# Substitutions in a minibinder against a DUF971 domain protein

The starting design is a helical minibinder of 79 residues that rests its second and third helices against a DUF971 domain-containing protein from Myxococcia. All the structures and changes in binding described here are computed, with a model judging each predicted interface, and none is measured.

Target sequence: MRKDEGQLPSKIEQRDARTLSIIWADGIESLIDVRALRLACGCANCVDEWSGDALLAPHSVPSDIAPVGIQSVGRYAIQIDWSDGHSTGIYPFERLRKLADDGLLEAQATKTDGLTNGAS

Starting design: SMREVVGIFERTVNMLREAGEYEAAEDVAESFSDLLKLGLSDKDLYKYGRIGLMTHTDDKEIISEFIKEFLAYMKRANQ

Backbone model:
Amino acid sequence: MRKDEGQLPSKIEQRDARTLSIIWADGIESLIDVRALRLACGCANCVDEWSGDALLAPHSVPSDIAPVGIQSVGRYAIQIDWSDGHSTGIYPFERLRKLADDGLLEAQATKTDGLTNGAS
Amino acid sequence: SMREVVGIFERTVNMLREAGEYEAAEDVAESFSDLLKLGLSDKDLYKYGRIGLMTHTDDKEIISEFIKEFLAYMKRANQ
């Protein structure tokens, strides 16, 4: 049996409309873009467990997506209720920490910041 | 059915207790209880039940039995 207390959150806080902050028990802080987090959902509606194929289309997630509820699952995860009605998103802390450390939960720079596609 | 999932969850916790892993058993039982409240599909109950179990124990026999029972259940439930 193993406990990795350094990967447990000591504080979870929404910093602003796009940013969730997790301070871990080892003192590290992860700044998480909430849209990146929604896109990283691993539930059966978002990812095919057998093939690993993404079922969630990125363009189906609004740019202003927000968590509207956050609850613990056991002592190892959070469940997030999302503003798009999605509620089966469960995020184990170990996974959150790895994704954050790997830079996979950062805001993506917009490449169409007012210029391109004739819409500008 | 939900009754069958609860049965799998209970047997898994009991296996941890019989193995002397009492803290893990308590933590896994809490995880299972929280999962049952969320209206999850069988696939999500399996996925997150397995993750919660593996978070709290390295006992390969118990993990393998959980996987075996749950996969067998899902095959029956999808017929």

Helix 2 of the binder lies along the target's V73 to Y76, with its acidic D27 and E30 paired with the target's R75. Near the turn between the helices, the binder's L38 and L40 meet the target's Q79, T88 and I90. Helix 3 runs from the target's G42 to A44 loop across to Y76. Each mutant is compared with the working design, the best one found up to that point.

## Y to V at position 48

The binder's Y48, in helix 3, lies against the target's C43 and I90 and hydrogen bonds to the main chain of G42 and C43. Its own backbone bonds to the target's Y76. Valine here is predicted to weaken binding. The mutant cannot be placed reliably on the target, but a short, branched side chain would presumably lose tyrosine's reach and polar tip.

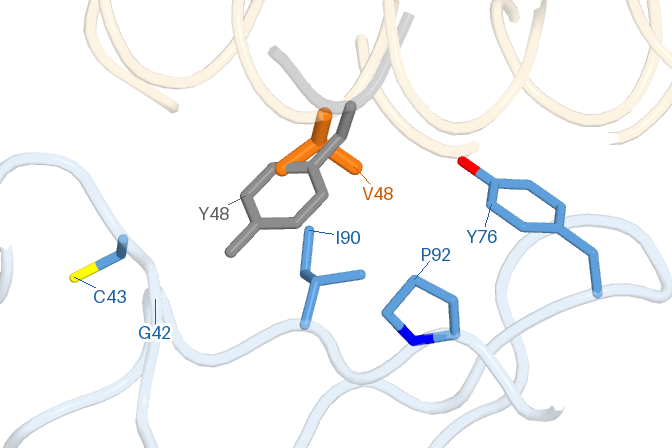
Y to V at position 48 near the target's G42, C43, Y76 and I90, with the old side chain gray, the new one orange and target residues blue. These views use one predicted model apiece and draw its polar contacts as dashes; only those that persist from model to model count as bonds in the text.

## L to N at position 38

L38, in the binder's helix 2, rests against the target's Q79 and I90. With asparagine in its place, predicted affinity falls sharply, and the model finds no dependable binding position. The amide may be unable either to replace leucine's nonpolar contact or to find a suitable hydrogen bond.

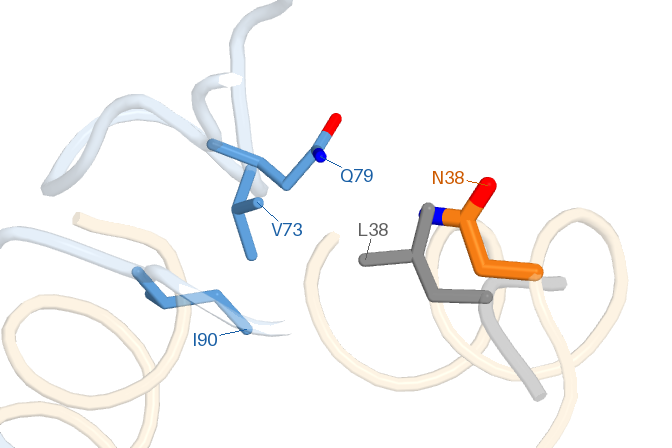
L to N at position 38, with the mutant laid onto the earlier design's pose beside the target's V73, Q79 and I90.

## Y to T at position 48

Threonine now replaces the tyrosine that spans the target's G42, C43 and I90. The calculation disfavors this mutant and leaves its placement uncertain. Threonine has a hydroxyl, but probably holds it too close to the helix to stand in for tyrosine's. Like valine, it branches at the beta carbon, which tends to suit helices poorly.

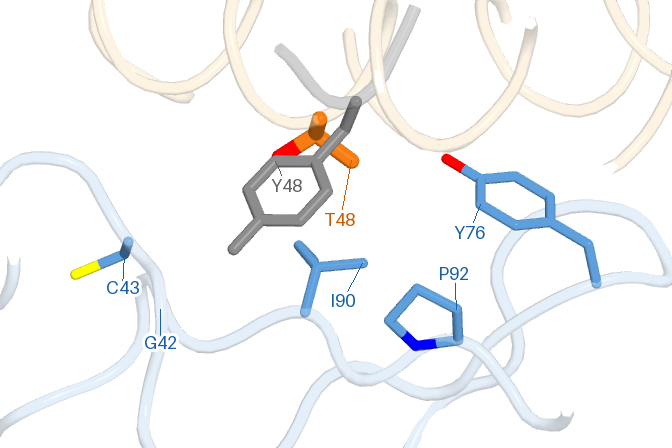
Y to T at position 48, shown with the target's G42, C43, Y76 and I90.

## D to R at position 34

The binder's D34, in helix 2, touches the target's V73 and hydrogen bonds to the main chain of G74. Reversing its charge with arginine is predicted to be harmless but brings no gain, so aspartate stays. Arginine gives up the hydrogen bond, keeps V73 and reaches the target's Q71, while the binder's D27 settles against R75. The new contacts may offset the lost bond.

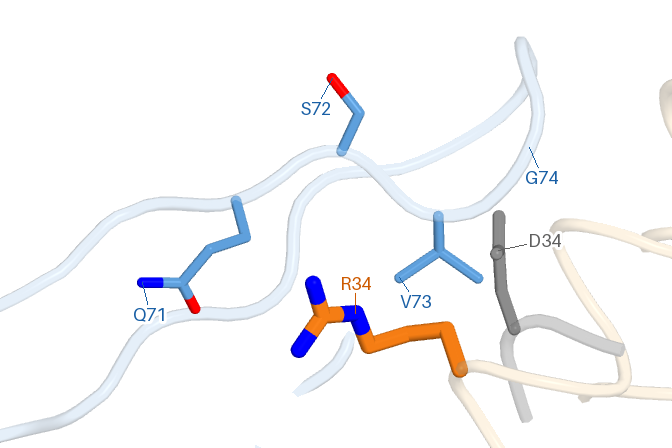
D to R at position 34 alongside the target's Q71, V73 and G74.

## D to E at position 44

D44, in the binder's helix 3, sits against the target's C43 and A44 and hydrogen bonds to the A44 main chain. Lengthening it to glutamate is predicted to be harmful. No reliable complex emerges. Since the charge is unchanged, geometry is the likelier cause: an extra methylene could carry the carboxylate past its partner.

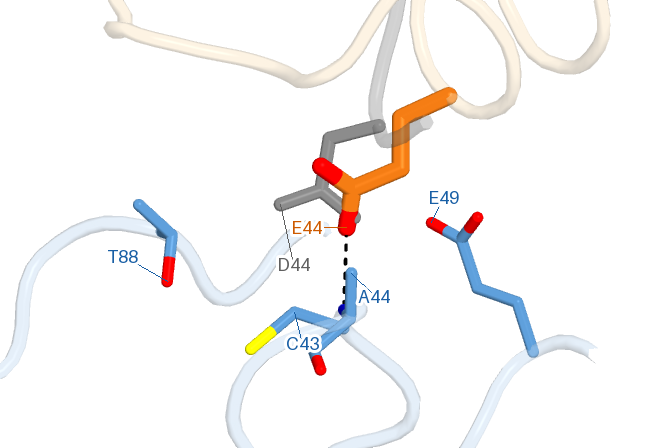
D to E at position 44 next to the target's C43, A44 and E49.

## H to F at position 56

The binder's H56, also in helix 3, only grazes the target's M1 and Y76. Phenylalanine is predicted to strengthen binding, and this mutant becomes the working design. The new ring lies against the target's R75 and Y76. A larger, less polar ring plausibly makes better use of the surface offered by an arginine and a tyrosine.

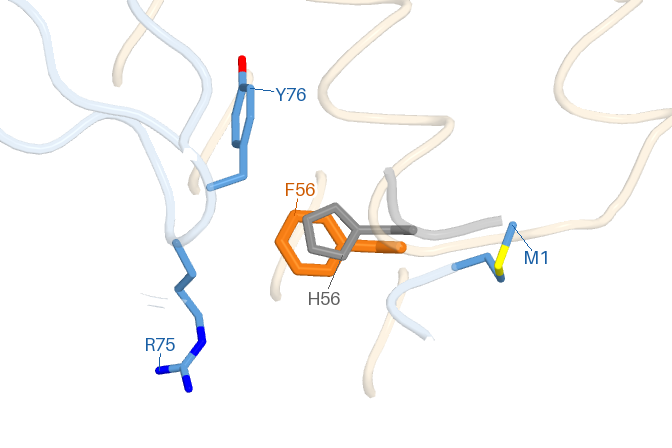
H to F at position 56 with the target's M1, R75 and Y76.

## Y to Q at position 48

In the working design, Y48 now touches the target's I90 and hydrogen bonds to its main chain, while keeping its backbone bond to Y76. Substituting glutamine raises predicted affinity, and the change is carried forward.

Q48 retains the I90 contact and the backbone bond, and its side chain now hydrogen bonds to the target's Y76. The bond to the I90 main chain goes, as does one between the binder's S31 and Y76. Glutamine may succeed because it combines reach and a polar tip with a shape that suits a helix.

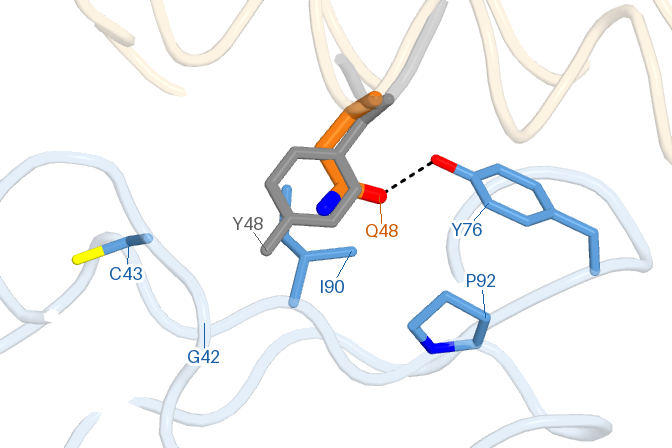
Y to Q at position 48 among the target's G42, C43, Y76 and I90.

## S to L at position 31

S31, in the binder's helix 2, touches the target's Y76. Leucine leaves predicted affinity essentially unchanged and is not adopted. It adds contact with the target's V73, but the binder's Q48 loses its backbone bond to Y76, I51 leaves P92, and T55 leaves Y76. Extra bulk on helix 2 seems to be paid for along helix 3.

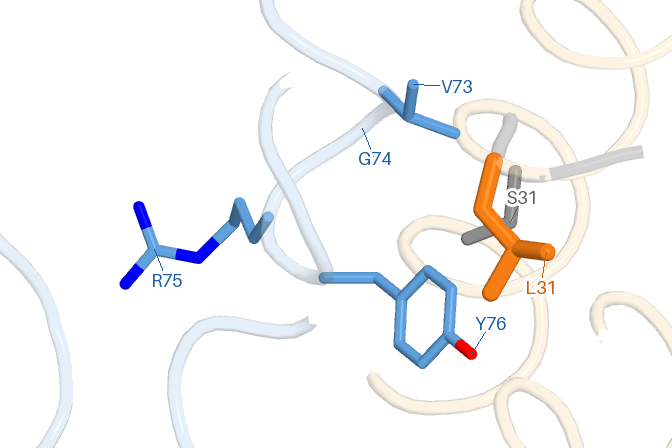
S to L at position 31 beside the target's V73 and Y76.

## Q to P at position 48

The binder's Q48 bonds to the target's Y76 through both side chain and backbone, and touches I90. Proline is strongly disfavored by the calculation, which yields no trustworthy docked structure. Proline lacks both a polar side chain and the backbone NH needed for regular helical bonding, so it probably distorts helix 3 in the middle of the interface.

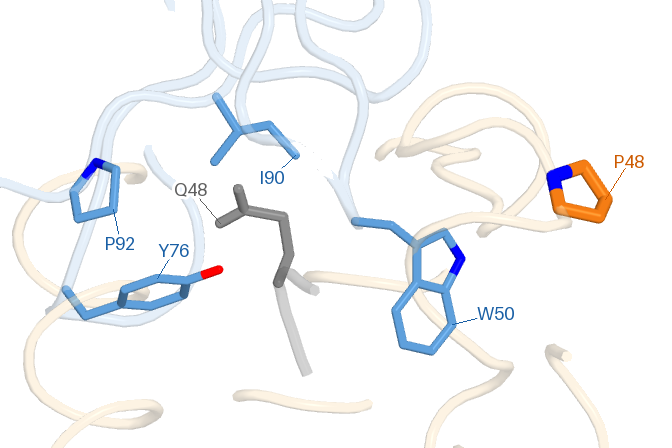
Q to P at position 48, with the mutant superimposed on the earlier design's pose near the target's Y76, I90 and P92.

## S to N at position 31

Asparagine replaces the small serine that lies against the target's Y76. Predicted affinity falls, even though N31 keeps that contact and adds a hydrogen bond to the main chain of the target's R75. The contacts do not explain the loss. Size alone is an unlikely cause, since leucine is tolerated, but burying an amide may cost more than the bond returns.

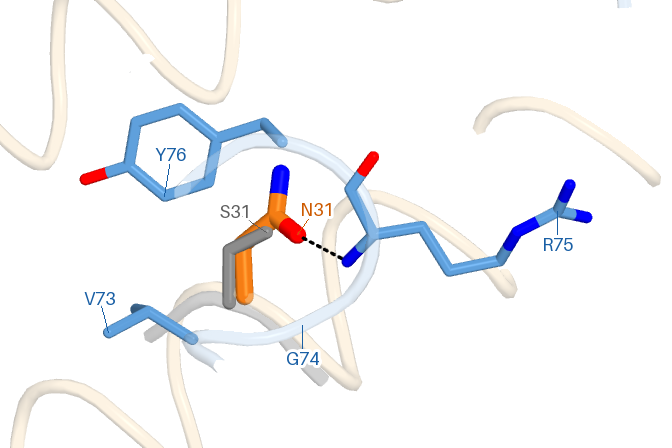
S to N at position 31, shown with the target's G74, R75 and Y76.

## M to E at position 54

M54, in the binder's helix 3, makes only glancing contact with the target's K3. The calculation favors glutamate, which joins the working design. E54 is just as loosely engaged with K3, so no new contact accounts for the gain. Attraction to the lysine is conceivable, as is a benefit simply from removing methionine at the rim.

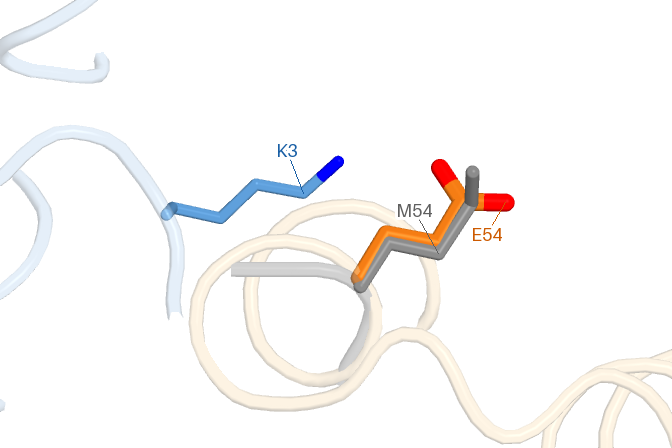
M to E at position 54 near the target's K3.

## K to L at position 43

The binder's K43, early in helix 3, lies against the target's A44 and E49. Leucine is predicted to weaken binding greatly, and the mutant has no well-defined position on the target. Lysine may matter because it supplies positive charge beside the acidic E49, which leucine cannot do.

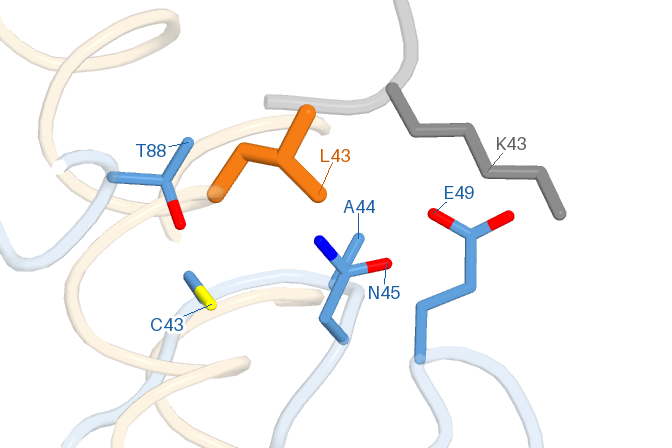
K to L at position 43, with the mutant overlaid on the earlier design's pose by the target's A44 and E49.

## Q to I at position 48

Isoleucine replaces the glutamine that hydrogen bonds to the target's Y76 and touches I90. This substitution is predicted to be very harmful. I48 keeps the backbone bond and nestles against the target's Y76, I90 and P92, but has no side-chain hydrogen bond. Elsewhere, the binder's S31 regains its bond to Y76 and K43 loses touch with A44.

Added nonpolar contact is apparently not enough. Valine, threonine and isoleucine all branch at the beta carbon, and none can extend a polar group as far as glutamine or tyrosine does.

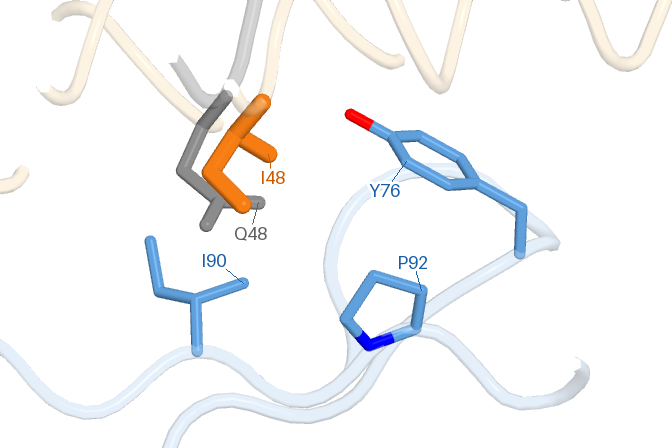
Q to I at position 48 against the target's Y76, I90 and P92.

## I to T at position 51

I51, in the binder's helix 3, contacts the target's Y76 and P92. Threonine makes no appreciable difference to predicted binding, and isoleucine is retained. T51 reaches the same residues, suggesting that a smaller branched side chain covers this spot adequately.

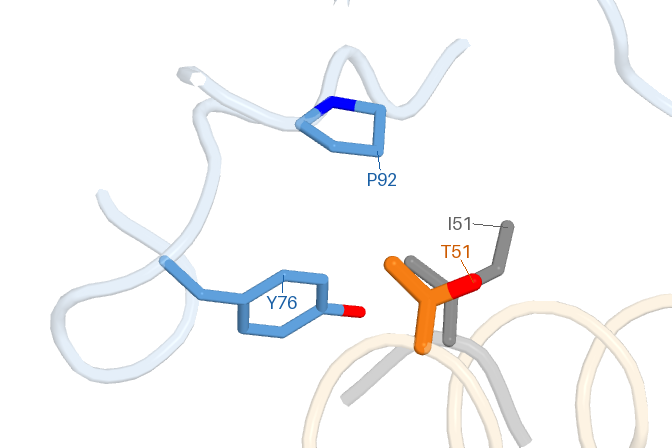
I to T at position 51 with the target's Y76 and P92.

## E to A at position 54

The binder's E54 sits at the fringe of the interface, just brushing the target's K3. Trimming it to alanine is predicted to be harmless, with no advantage, so glutamate remains. The A54 backbone hydrogen bonds to K3. Negative charge thus appears dispensable, and the earlier gain may owe more to the departure of methionine.

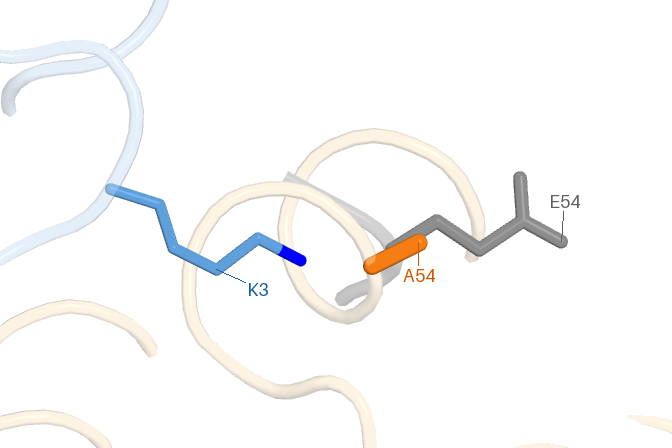
E to A at position 54 beside the target's K3.

## L to S at position 38

Serine replaces the leucine that rests on the target's Q79 and I90. Predicted affinity holds steady, and the working design keeps leucine. S38 gives up I90 but hydrogen bonds to Q79 through both backbone and side chain, while the binder's D44 comes close to the like-charged E49 of the target.

The new bonds may compensate for the lost nonpolar contact. Polarity alone is therefore unlikely to explain the asparagine result, although that mutant was made in an earlier design.

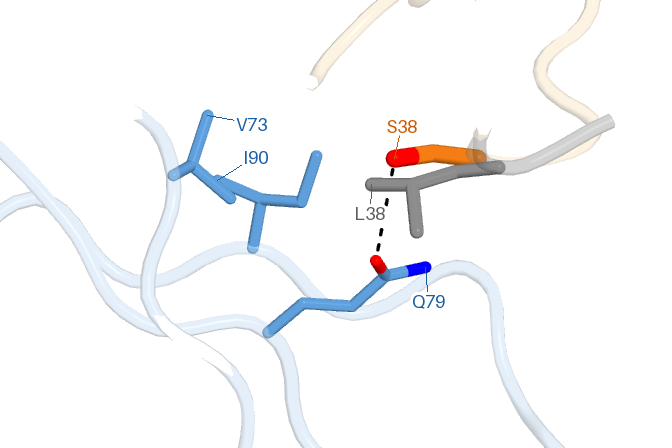
L to S at position 38 next to the target's V73, Q79 and I90.

## L to Y at position 40

L40, in the loop between binder helices 2 and 3, touches the target's T88 and I90. Tyrosine is disfavored by the calculation. It meets the same residues, so the contacts offer no clear reason, though its rigid ring may fit this corner less comfortably.

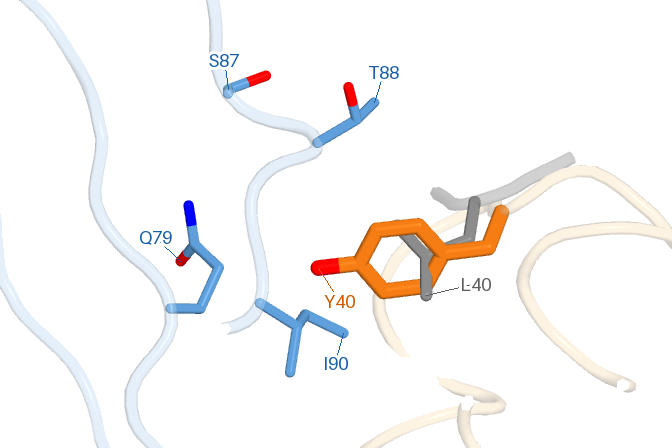
L to Y at position 40, shown with the target's T88 and I90.

## G to A at position 52

The binder's G52, within helix 3, makes scant contact with the target's Y76. Alanine is predicted to be helpful and is kept. Its methyl group now rests against Y76, although a salt bridge between the binder's E23 and the target's R2 disappears. Alanine likely fills a small gap while also steadying the helix.

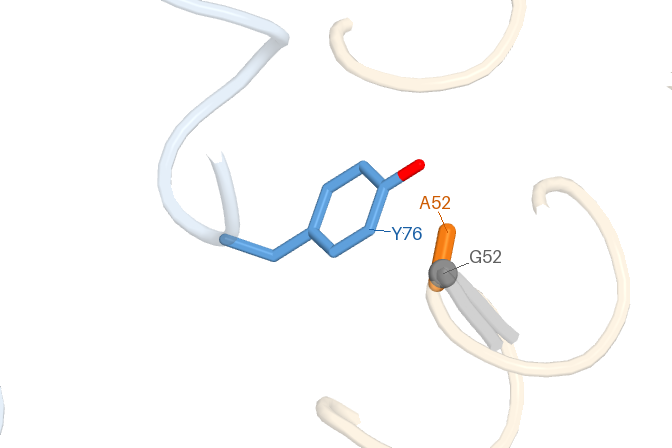
G to A at position 52 beside the target's Y76.

## The design with substitutions at positions 48, 52, 54 and 56

The best design overall carries Y to Q at position 48, G to A at position 52, M to E at position 54 and H to F at position 56, all in helix 3. Its predicted affinity is far above that of the starting design, and its interface is modelled with confidence.

Final design: SMREVVGIFERTVNMLREAGEYEAAEDVAESFSDLLKLGLSDKDLYKQGRIALETFTDDKEIISEFIKEFLAYMKRANQ

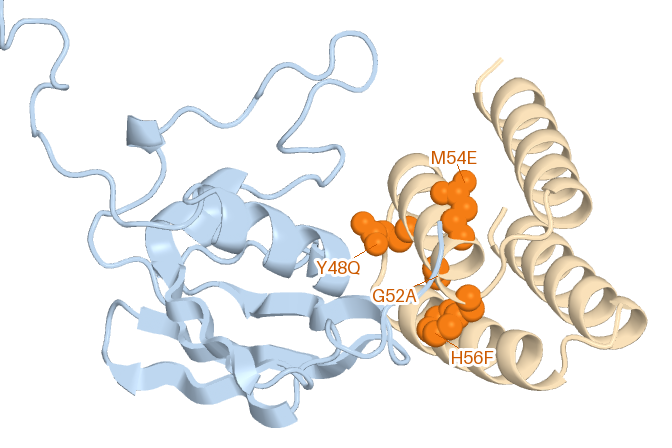
The whole final complex, with the target pale blue, the binder pale orange and side chains that differ from the start as orange spheres.

## What the target wants from a binder

The predictions favor a binder that surrounds the target's Y76, which the final design contacts through S31, Q48, I51, A52, T55 and F56. Binder position 48 does best with glutamine, a long, polar side chain able to hydrogen bond to that tyrosine. A methyl group at position 52 and a nonpolar aromatic ring at position 56, which also covers the target's R75, improve the predicted fit.

At the target's loop around A44 and E49, the calculation prefers the binder's short D44 and positive K43. Leucines at binder positions 38 and 40 suit the patch around the target's I90, although serine bonded to Q79 serves equally at 38. Positions 34 and 51 accept the alternatives tried, and 54 takes glutamate or alanine.

The substitutions to avoid, by these predictions, are proline or beta-branched residues at 48, leucine at 43 and asparagine at 38. Glutamate at 44, tyrosine at 40 and asparagine at 31 are also disfavored.